Reading a nanobody interface with an HNS binding protein

The target is an HNS binding protein from an unclassified member of the Studiervirinae, and the sequence used here may be just one domain of it. The site is mostly helical, with a short stretch of loop alongside. The binder is a nanobody, whose three variable loops are called CDR1, CDR2 and CDR3.

Target sequence: MSHPKHMTHKFNVSFDLKTVVPLEGAEAALQKIVAHHKENVENKVPVTKQTVFAGLVAEAYETKGIEAAVVELMRFNLREMLKDELSSLFHNTEIKTMSPVTIKVVRD

Starting nanobody: EVQLVESGGGLVQPGGSLRLSCAASGGNANLKSAGWFRQAPGKEREFVAAINLYLFNIAYADSVKGRFTISADNSKNTAYLQMNSLKPEDTAVYYCAKLSLFKPPDWGQGTLVTVSS

Predicted starting complex, target first:
């Protein structure tokens, strides 16, 4: 049996976060997202991850209200923030791949 | 490696205004989490303002609240500091920073602001 030159393992990492989001700032961001989504639909902008996301947030805002929209916005923002920060941290390390970040809402 | 370039510094009279800009370029050039710091002669670098577009958070040092406004335009990889009602005590070299959770900040070269009669 030959000696392996490398050992490879996969790990799942999870943790809970509690966030306190300033409502005024979140509401301002939501208003921009809703306006941008309306413009995208009117101008028939091609479907992308960002346009699908903007549509989901706008729909949540219009049908379920600001709290539901903030939750969806935060799930997207936390996923992107962790992707940006962890990708930068893991660059040129023994951590070779990272799956997309999963954000779940934890109910009390 | 991200590179940050500040601009907009200069000489201004007390009560005046200046707008600083910080443009990011190179790898990882986003400024979704950014800050402004300043260093007066003979003093340590101190926090002025920070913005986090991921978390909708803006923070200011007590000494600049109500006079300074931080903003960011992620589409241009640029952060701004609007400085109003300037005082001689605001005289310093102002530094832009890209803030990170797990790494030290990336710093710009600084831009000098002098508030003097």
């Amino acid at each position: 049996m030959s000696h392996p030159k490398h050992m490879t393992h996969k790990f799942n990492v999870s943790f809970d976060l509690k966030t306190v989001v300033p409502l005024e700032g979140a509401e301002a961001a939501l208003q921009k997202i809703v306006a941008h989504h309306k413009e995208n639909v009117e101008n028939k902008v091609p479907v992308t991850k960002q346009t699908v996301f903007a549509g989901l947030v706008a729909e949540a805002y219009e049908t379920k209200g600001i709290e539901a929209a903030v939750v969806e916005l935060m799930r997207f923002n936390l996923r992107e923030m962790l992707k940006d920060e962890l990708s930068s941290l893991f660059h040129n390390t023994e951590i070779k791949t990272m799956s997309p970040v999963t954000i779940k809402v934890v109910r009390d | 490696e991200v590179q940050l370039v500040e601009s907009g510094g200069g000489l201004v009279q007390p009560g005046g205004s200046l707008r600083l800009s910080c443009a990011a370029s190179g790898g990882n050039a986003n400024l979704k989490s950014a800050g402004w710091f300043r260093q007066a002669p003979g003093k340590e670098r101190e926090f002025v303002a920070a913005i986090n577009l991921y978390l909708f958070n803006i923070a200011y040092a007590d000494s600049v609240k109500g006079r300074f406004t931080i903003s960011a335009d992620n589409s241009k990889n640029t952060a701004y500091l609007q400085m109003n009602s300037l005082k001689p005590e605001d005289t310093a070299v102002y530094y832009c920073a890209k803030l990170s959770l797990f790494k030290p900040p990336d710093w710009g070269q600084g831009t000098l602001v002098t508030v003097s009669s």

Residues are numbered sequentially along each chain, without an antibody numbering scheme. All structures and outcomes here are computed, and no experiment supports the rankings.

On the target, Val21, Ala26, Ala29, Leu73, Met74, Leu78 and Met81 form a greasy surface. Nearby are the polar Asn77, Glu80, Asp84, Glu85 and Ser88, along with Leu86 and Leu89. The starting nanobody presents Tyr54, Leu55 and Phe56 from CDR2, and Leu101, Phe102 and Lys103 from CDR3. Each design is compared with the parent sequence, meaning the best one so far.

The first design changes Leu55 to Phe, Lys98 to Arg and Lys103 to Arg. Leu55 rests against the target's Met81, Lys98 in CDR3 has no lasting contact, and Lys103 hydrogen bonds to the target's Ser88. The design comes out ahead in the prediction and becomes the parent sequence. Phe55 keeps Met81 and also reaches Val21, Met74 and Leu78, while Arg103 keeps its hydrogen bond and lies closer along Ser88. Arg98 stays out of contact. Elsewhere, the binder's Tyr54, Asn57 and Leu101 pick up contacts with Asn77, Pro22 and Met81, respectively. Fuller coverage of the greasy surface by a ring is a plausible reason, but the three mutations share the credit.

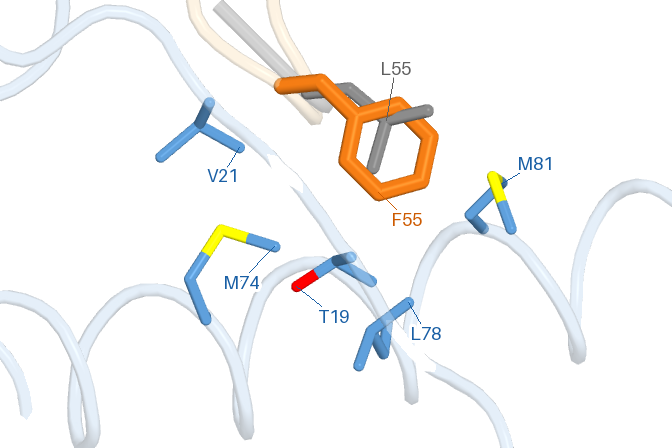
Leu55 to Phe beside the target's Val21, Met74, Leu78 and Met81, with the old side chain in gray, the new one in orange and target residues in blue. Here and below, any dashes link polar atoms that lie close in one sampled model; the text goes by what most predictions agree on, which may be fewer bonds.

Next comes Phe55 to Ile, replacing the ring that lies against the target's Val21, Met74, Leu78 and Met81. This ranks far worse, and Phe stays. The prediction finds no reliable placement for the nanobody, so there are no new contacts to read. Isoleucine is hydrophobic too, which suggests that size and shape matter as well as greasiness.

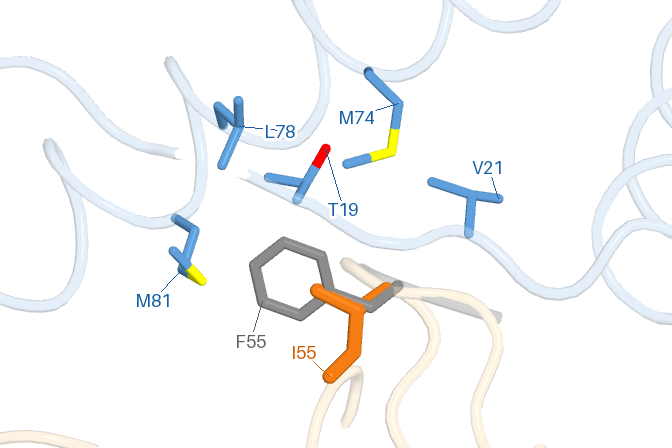
Phe55 to Ile, with the target's Thr19, Val21, Met74, Leu78 and Met81.

Phe55 to Ser puts a small hydroxyl side chain in place of that same ring and its nonpolar contacts. The design falls far behind the parent sequence, again without a trustworthy binding arrangement. Serine probably leaves the greasy surface uncovered.

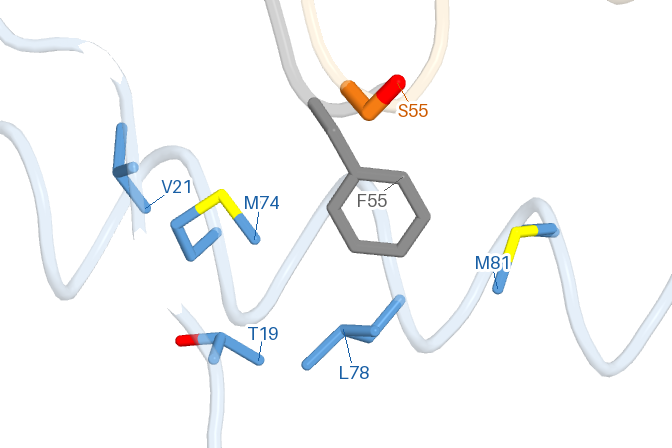
Phe55 to Ser near the target's Val21, Met74, Leu78 and Met81.

One position earlier, the mutation is Tyr54 to Trp. The tyrosine lies against the target's Asn77 and Met81 and hydrogen bonds to Asp84, and it also has a backbone hydrogen bond with Asn77. The prediction puts this design ahead, and Trp54 is carried forward. It keeps the backbone bond and the contacts with Asn77 and Met81, adds Glu80, and gives up the bond to Asp84. The broader ring seems to gain more from covering the helix than it loses with the hydroxyl, perhaps because an exposed hydrogen bond must compete with water.

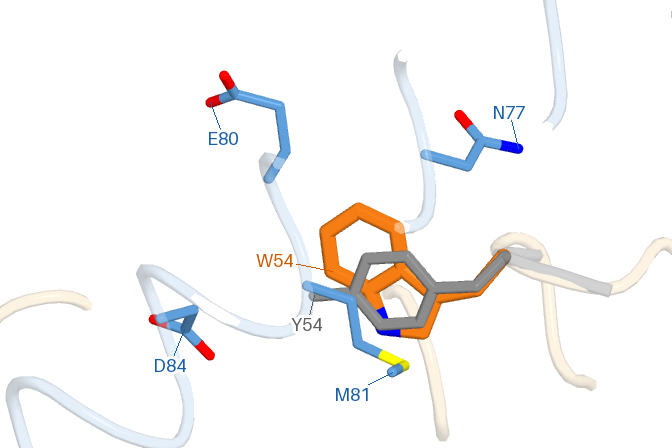
Tyr54 to Trp, with the target's Asn77, Glu80, Met81 and Asp84.

Asn57 to Thr alters a CDR2 residue that leans on the target's Pro22. The ranking is essentially unchanged, so the parent sequence keeps Asn. Threonine touches Pro22 as well, and either small polar side chain appears adequate.

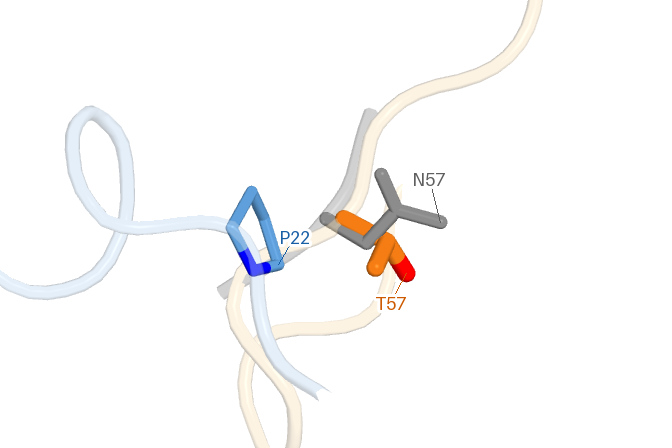
Asn57 to Thr beside the target's Pro22.

Phe55 to Trp enlarges the ring that meets the target's Val21, Met74, Leu78 and Met81. It ranks far worse and is dropped. Tryptophan retains Val21, Leu78 and Met81 but trades Met74 for Thr19, and the binder's Arg103 gains a salt bridge with Asp84. The larger ring probably cannot settle where phenylalanine does, though the contacts alone do not explain so large a fall. A residue that suits position 54 need not suit its neighbor.

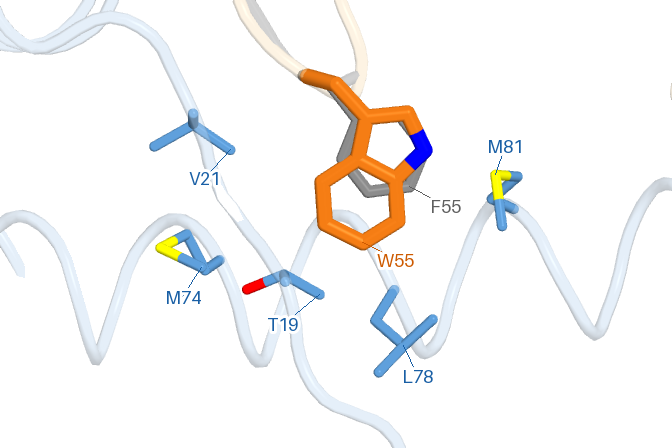
Phe55 to Trp among the target's Thr19, Val21, Met74, Leu78 and Met81.

The following design changes Phe56 to Val. This CDR2 ring nestles among the target's Val21, Gly25, Ala26, Ala29, Leu73 and Met74. The result is far behind in the prediction, and Phe56 remains. No dependable complex emerges. Glycine and alanine leave room on a helix face for a large side chain, and valine is probably too short to fill it.

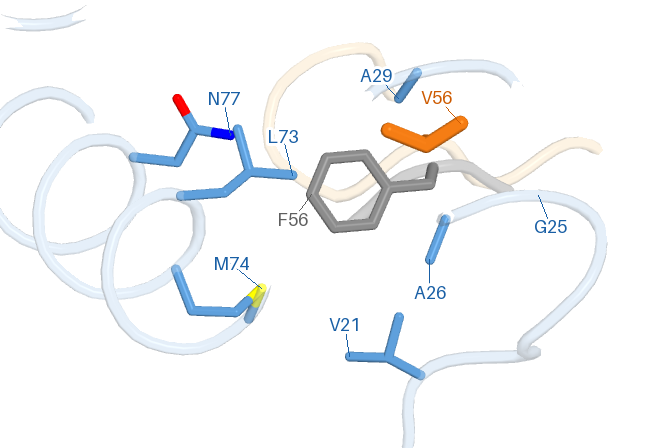
Phe56 to Val, with the target's Val21, Gly25, Ala26, Ala29, Leu73 and Met74.

Now Ala34 to Ser, Trp54 to Tyr and Phe55 to Leu come together. Ala34 in CDR1 has no regular contact, Trp54 covers the target's Asn77, Glu80 and Met81, and Phe55 spans Val21, Met74, Leu78 and Met81. The combination ranks far worse, leaving the parent sequence as it is. Ser34 makes no steady contact, Tyr54 recovers the bond to Asp84 but no longer lies against Asn77, and Leu55 holds only Met81. The binder's Asn57 also loses Pro22. Reduced coverage by CDR2 is the likely cause, although an effect of Ser34 cannot be excluded.

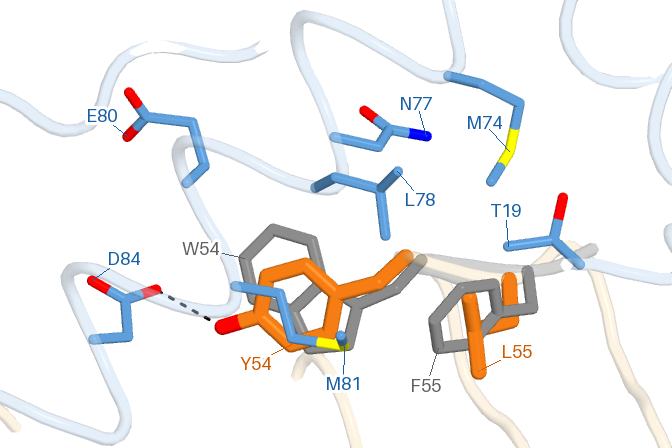
Trp54 to Tyr and Phe55 to Leu, with the target's Met74, Asn77, Leu78, Glu80, Met81 and Asp84.

Another design pairs Phe55 to Asn with Phe102 to Tyr. Phe55 occupies the greasy surface around the target's Met74, while Phe102 touches Glu85, Leu86 and Leu89 and has a backbone hydrogen bond with Glu85. The pair comes out far behind and is discarded. The model cannot place the nanobody with confidence. Both mutations bring polar groups to nonpolar surroundings, but the other substitutions at position 55 suggest that Asn could suffice for the loss, so we learn little about Tyr102.

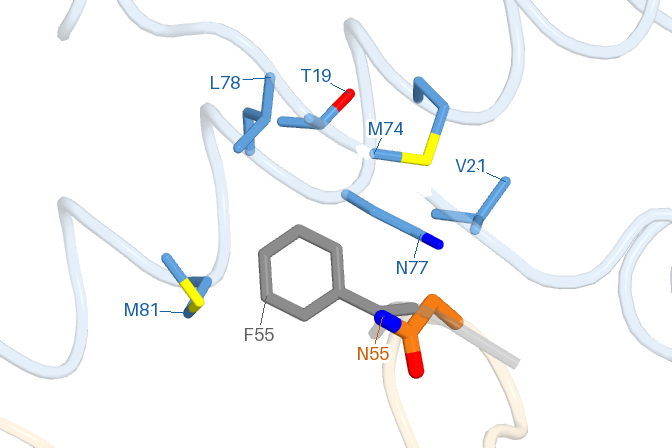
Phe55 to Asn, laid onto the earlier design's pose, near the target's Val21, Met74, Leu78 and Met81.

In CDR1, Asn28 to Gly removes a side chain that only grazes the target's Asp84. The design ranks level with the parent sequence and is not adopted. Glycine is just as marginal a neighbor of Asp84, so the side chain seems to contribute little.

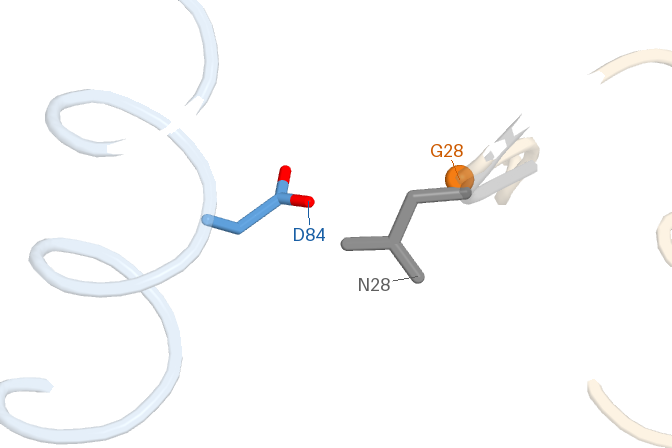
Asn28 to Gly near the target's Asp84.

Ser100 to Asn changes a CDR3 residue in faint contact with the target's Glu85. The prediction hardly moves, and Ser stays. Asparagine also just brushes Glu85, its amide apparently finding no useful partner.

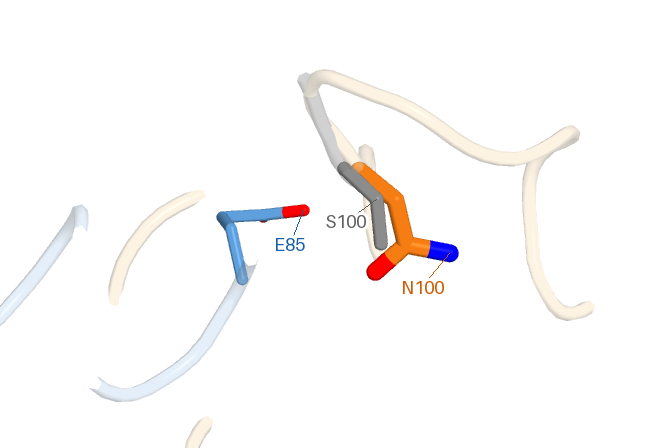
Ser100 to Asn near the target's Glu85.

Next are Ser33 to Tyr and Leu101 to Tyr. Ser33 in CDR1 has no persistent contact, while Leu101 at this stage lies against the target's Glu85 and shares a backbone hydrogen bond with it. This design ranks better, and both tyrosines enter the parent sequence. Tyr101 keeps the interactions with Glu85 and extends to Met81, whereas Tyr33 makes no steady contact. An aromatic ring suits methionine's flexible, sulfur-containing chain, so Tyr101 is the more obvious explanation, but Tyr33 might help indirectly by shaping the loops.

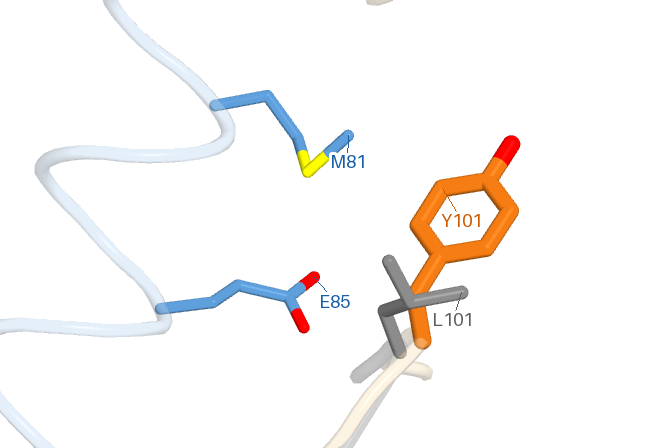
Leu101 to Tyr, with the target's Met81 and Glu85.

The next design combines Phe55 to Tyr, Phe56 to Tyr and Arg103 to Lys. The two rings cover the target's greasy surface from Val21 and Ala29 across to Met81. Arg103 now forms a salt bridge with Asp84 and lies along Glu85 and Ser88. The design lands far behind in the prediction, and none of it is kept. Tyr55 touches only Thr19 and Met74, Tyr56 loses Val21 while gaining a hydrogen bond to Asn77, and Lys103 has just a hydrogen bond to Ser88. Hydroxyls may be costly on this nonpolar surface, and the lost salt bridge may add to the cost, but the effects cannot be separated.

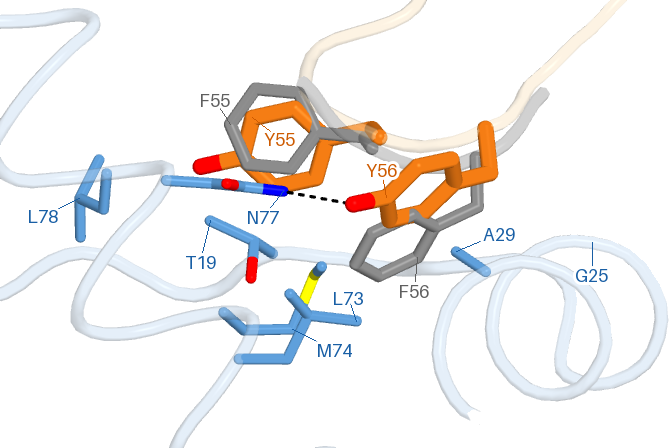
Phe55 to Tyr and Phe56 to Tyr, with the target's Thr19, Gly25, Ala29, Leu73, Met74 and Asn77.

Asn30 to Leu replaces a CDR1 residue that hydrogen bonds to the target's Asp84. The two sequences rank about equally, and Asn is retained. Leucine cannot make the side-chain bond and only skims Asp84, which suggests that this bond is worth little.

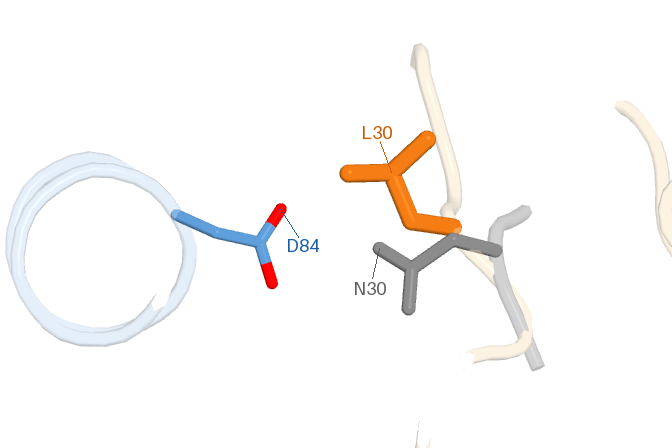
Asn30 to Leu beside the target's Asp84.

Leu53 to Asn is then tried with Tyr101 to Arg. Leu53 in CDR2 lightly touches the target's Asn77, and Tyr101 covers Met81 and Glu85. The design ranks worse, so the parent sequence stands. Asn53 gains a backbone hydrogen bond with Asn77. Arg101 keeps the backbone bond with Glu85 but loses the ring's packing and forms no salt bridge, and the binder's Phe102 slips off Leu86. Lost packing plausibly outweighs the new bond, though neither mutation is tested alone.

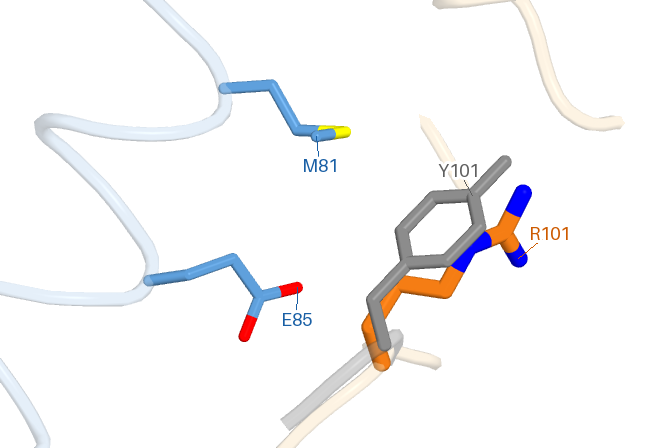
Tyr101 to Arg, with the target's Met81 and Glu85.

Ser100 to Asn returns, now next to Tyr101, with the serine still at the fringe of the target's Glu85. Once more the ranking holds steady and Ser is kept. Asparagine makes the same slight contact, so the new neighbor does not seem to alter this position's role.

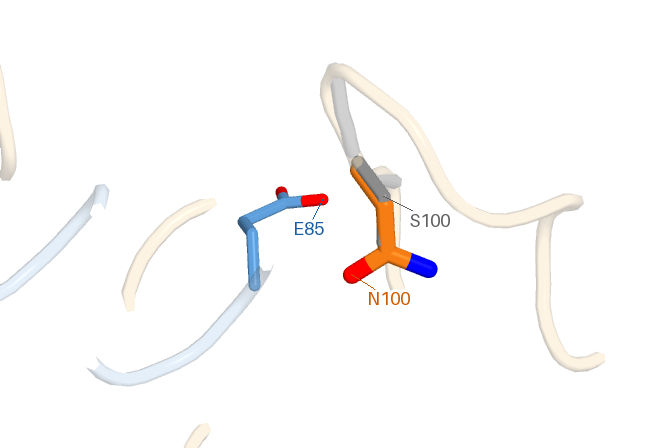
Ser100 to Asn beside the target's Glu85.

Phe55 to Gln swaps the ring lying against the target's Val21, Met74, Leu78 and Met81 for a flexible amide. The prediction places it far behind, and it is set aside. Glutamine makes only glancing contacts with Thr19 through Pro22, Met74 and Leu78. It seems to have the reach, but not the broad nonpolar face.

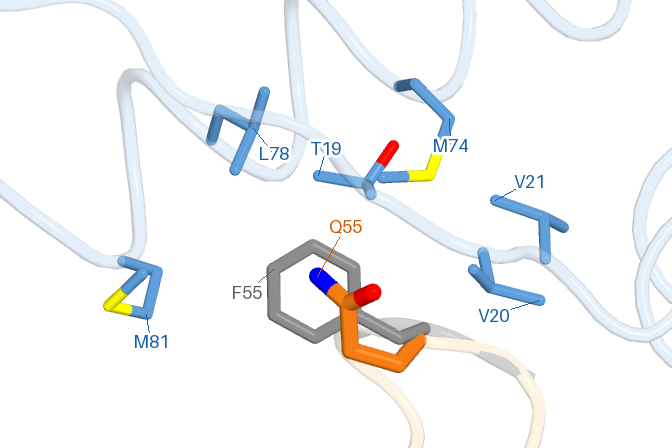
Phe55 to Gln among the target's Thr19, Val20, Val21, Met74, Leu78 and Met81.

A further design joins Phe55 to Leu with Arg103 to Leu. Phe55 has its usual nonpolar partners, and Arg103 pairs with the target's Asp84 while touching Glu85 and Ser88. This ranks worse and is not carried forward. Leu55 touches only Val21 and Leu103 only Ser88, although the binder's Ser100 gains a hydrogen bond to Glu85. Thinner packing and the missing salt bridge could both contribute.

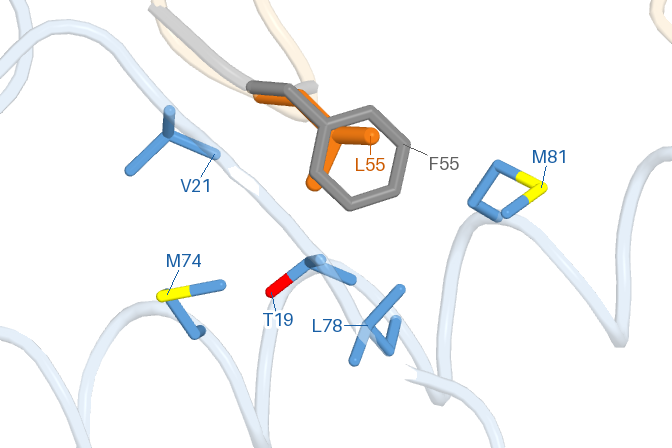
Phe55 to Leu, with the target's Val21, Met74, Leu78 and Met81.

The best design overall is the parent sequence that acquired the two tyrosines. It differs from the start by Ser33 to Tyr, Tyr54 to Trp, Leu55 to Phe, Lys98 to Arg, Leu101 to Tyr and Lys103 to Arg. It ranks far better than the starting nanobody, although its predicted interface carries only moderate confidence.

Best sequence: EVQLVESGGGLVQPGGSLRLSCAASGGNANLKYAGWFRQAPGKEREFVAAINLWFFNIAYADSVKGRFTISADNSKNTAYLQMNSLKPEDTAVYYCARLSYFRPPDWGQGTLVTVSS

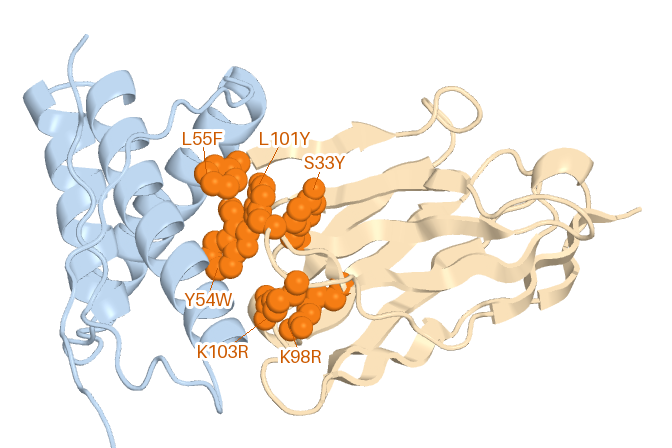
The whole final complex, with the target in pale blue, the binder in pale orange and the side chains that differ from the start as orange spheres.

For this target, the predictions favor an aromatic core in CDR2. The binder's position 54 does better with Trp than Tyr, lying over the target's Asn77, Glu80 and Met81. Position 55 needs Phe against Val21, Met74, Leu78 and Met81, since every design that replaces it ranks worse, whether the substitute is smaller, larger or more polar. Position 56 favors Phe in the space by Gly25, Ala26 and Ala29.

In CDR3, the predictions favor Tyr101 over the target's Met81 and Glu85, Phe102 against Glu85 and Leu86, and Arg103 by Asp84, though this evidence comes from combined mutations. The binder's positions 28, 30, 57 and 100 tolerate the substitutions tried, and the contributions of Tyr33 and Arg98 remain unresolved. The changes to avoid are those that shrink the central rings, enlarge Phe55, bring polar groups onto the greasy surface, or give up packing for an extra hydrogen bond.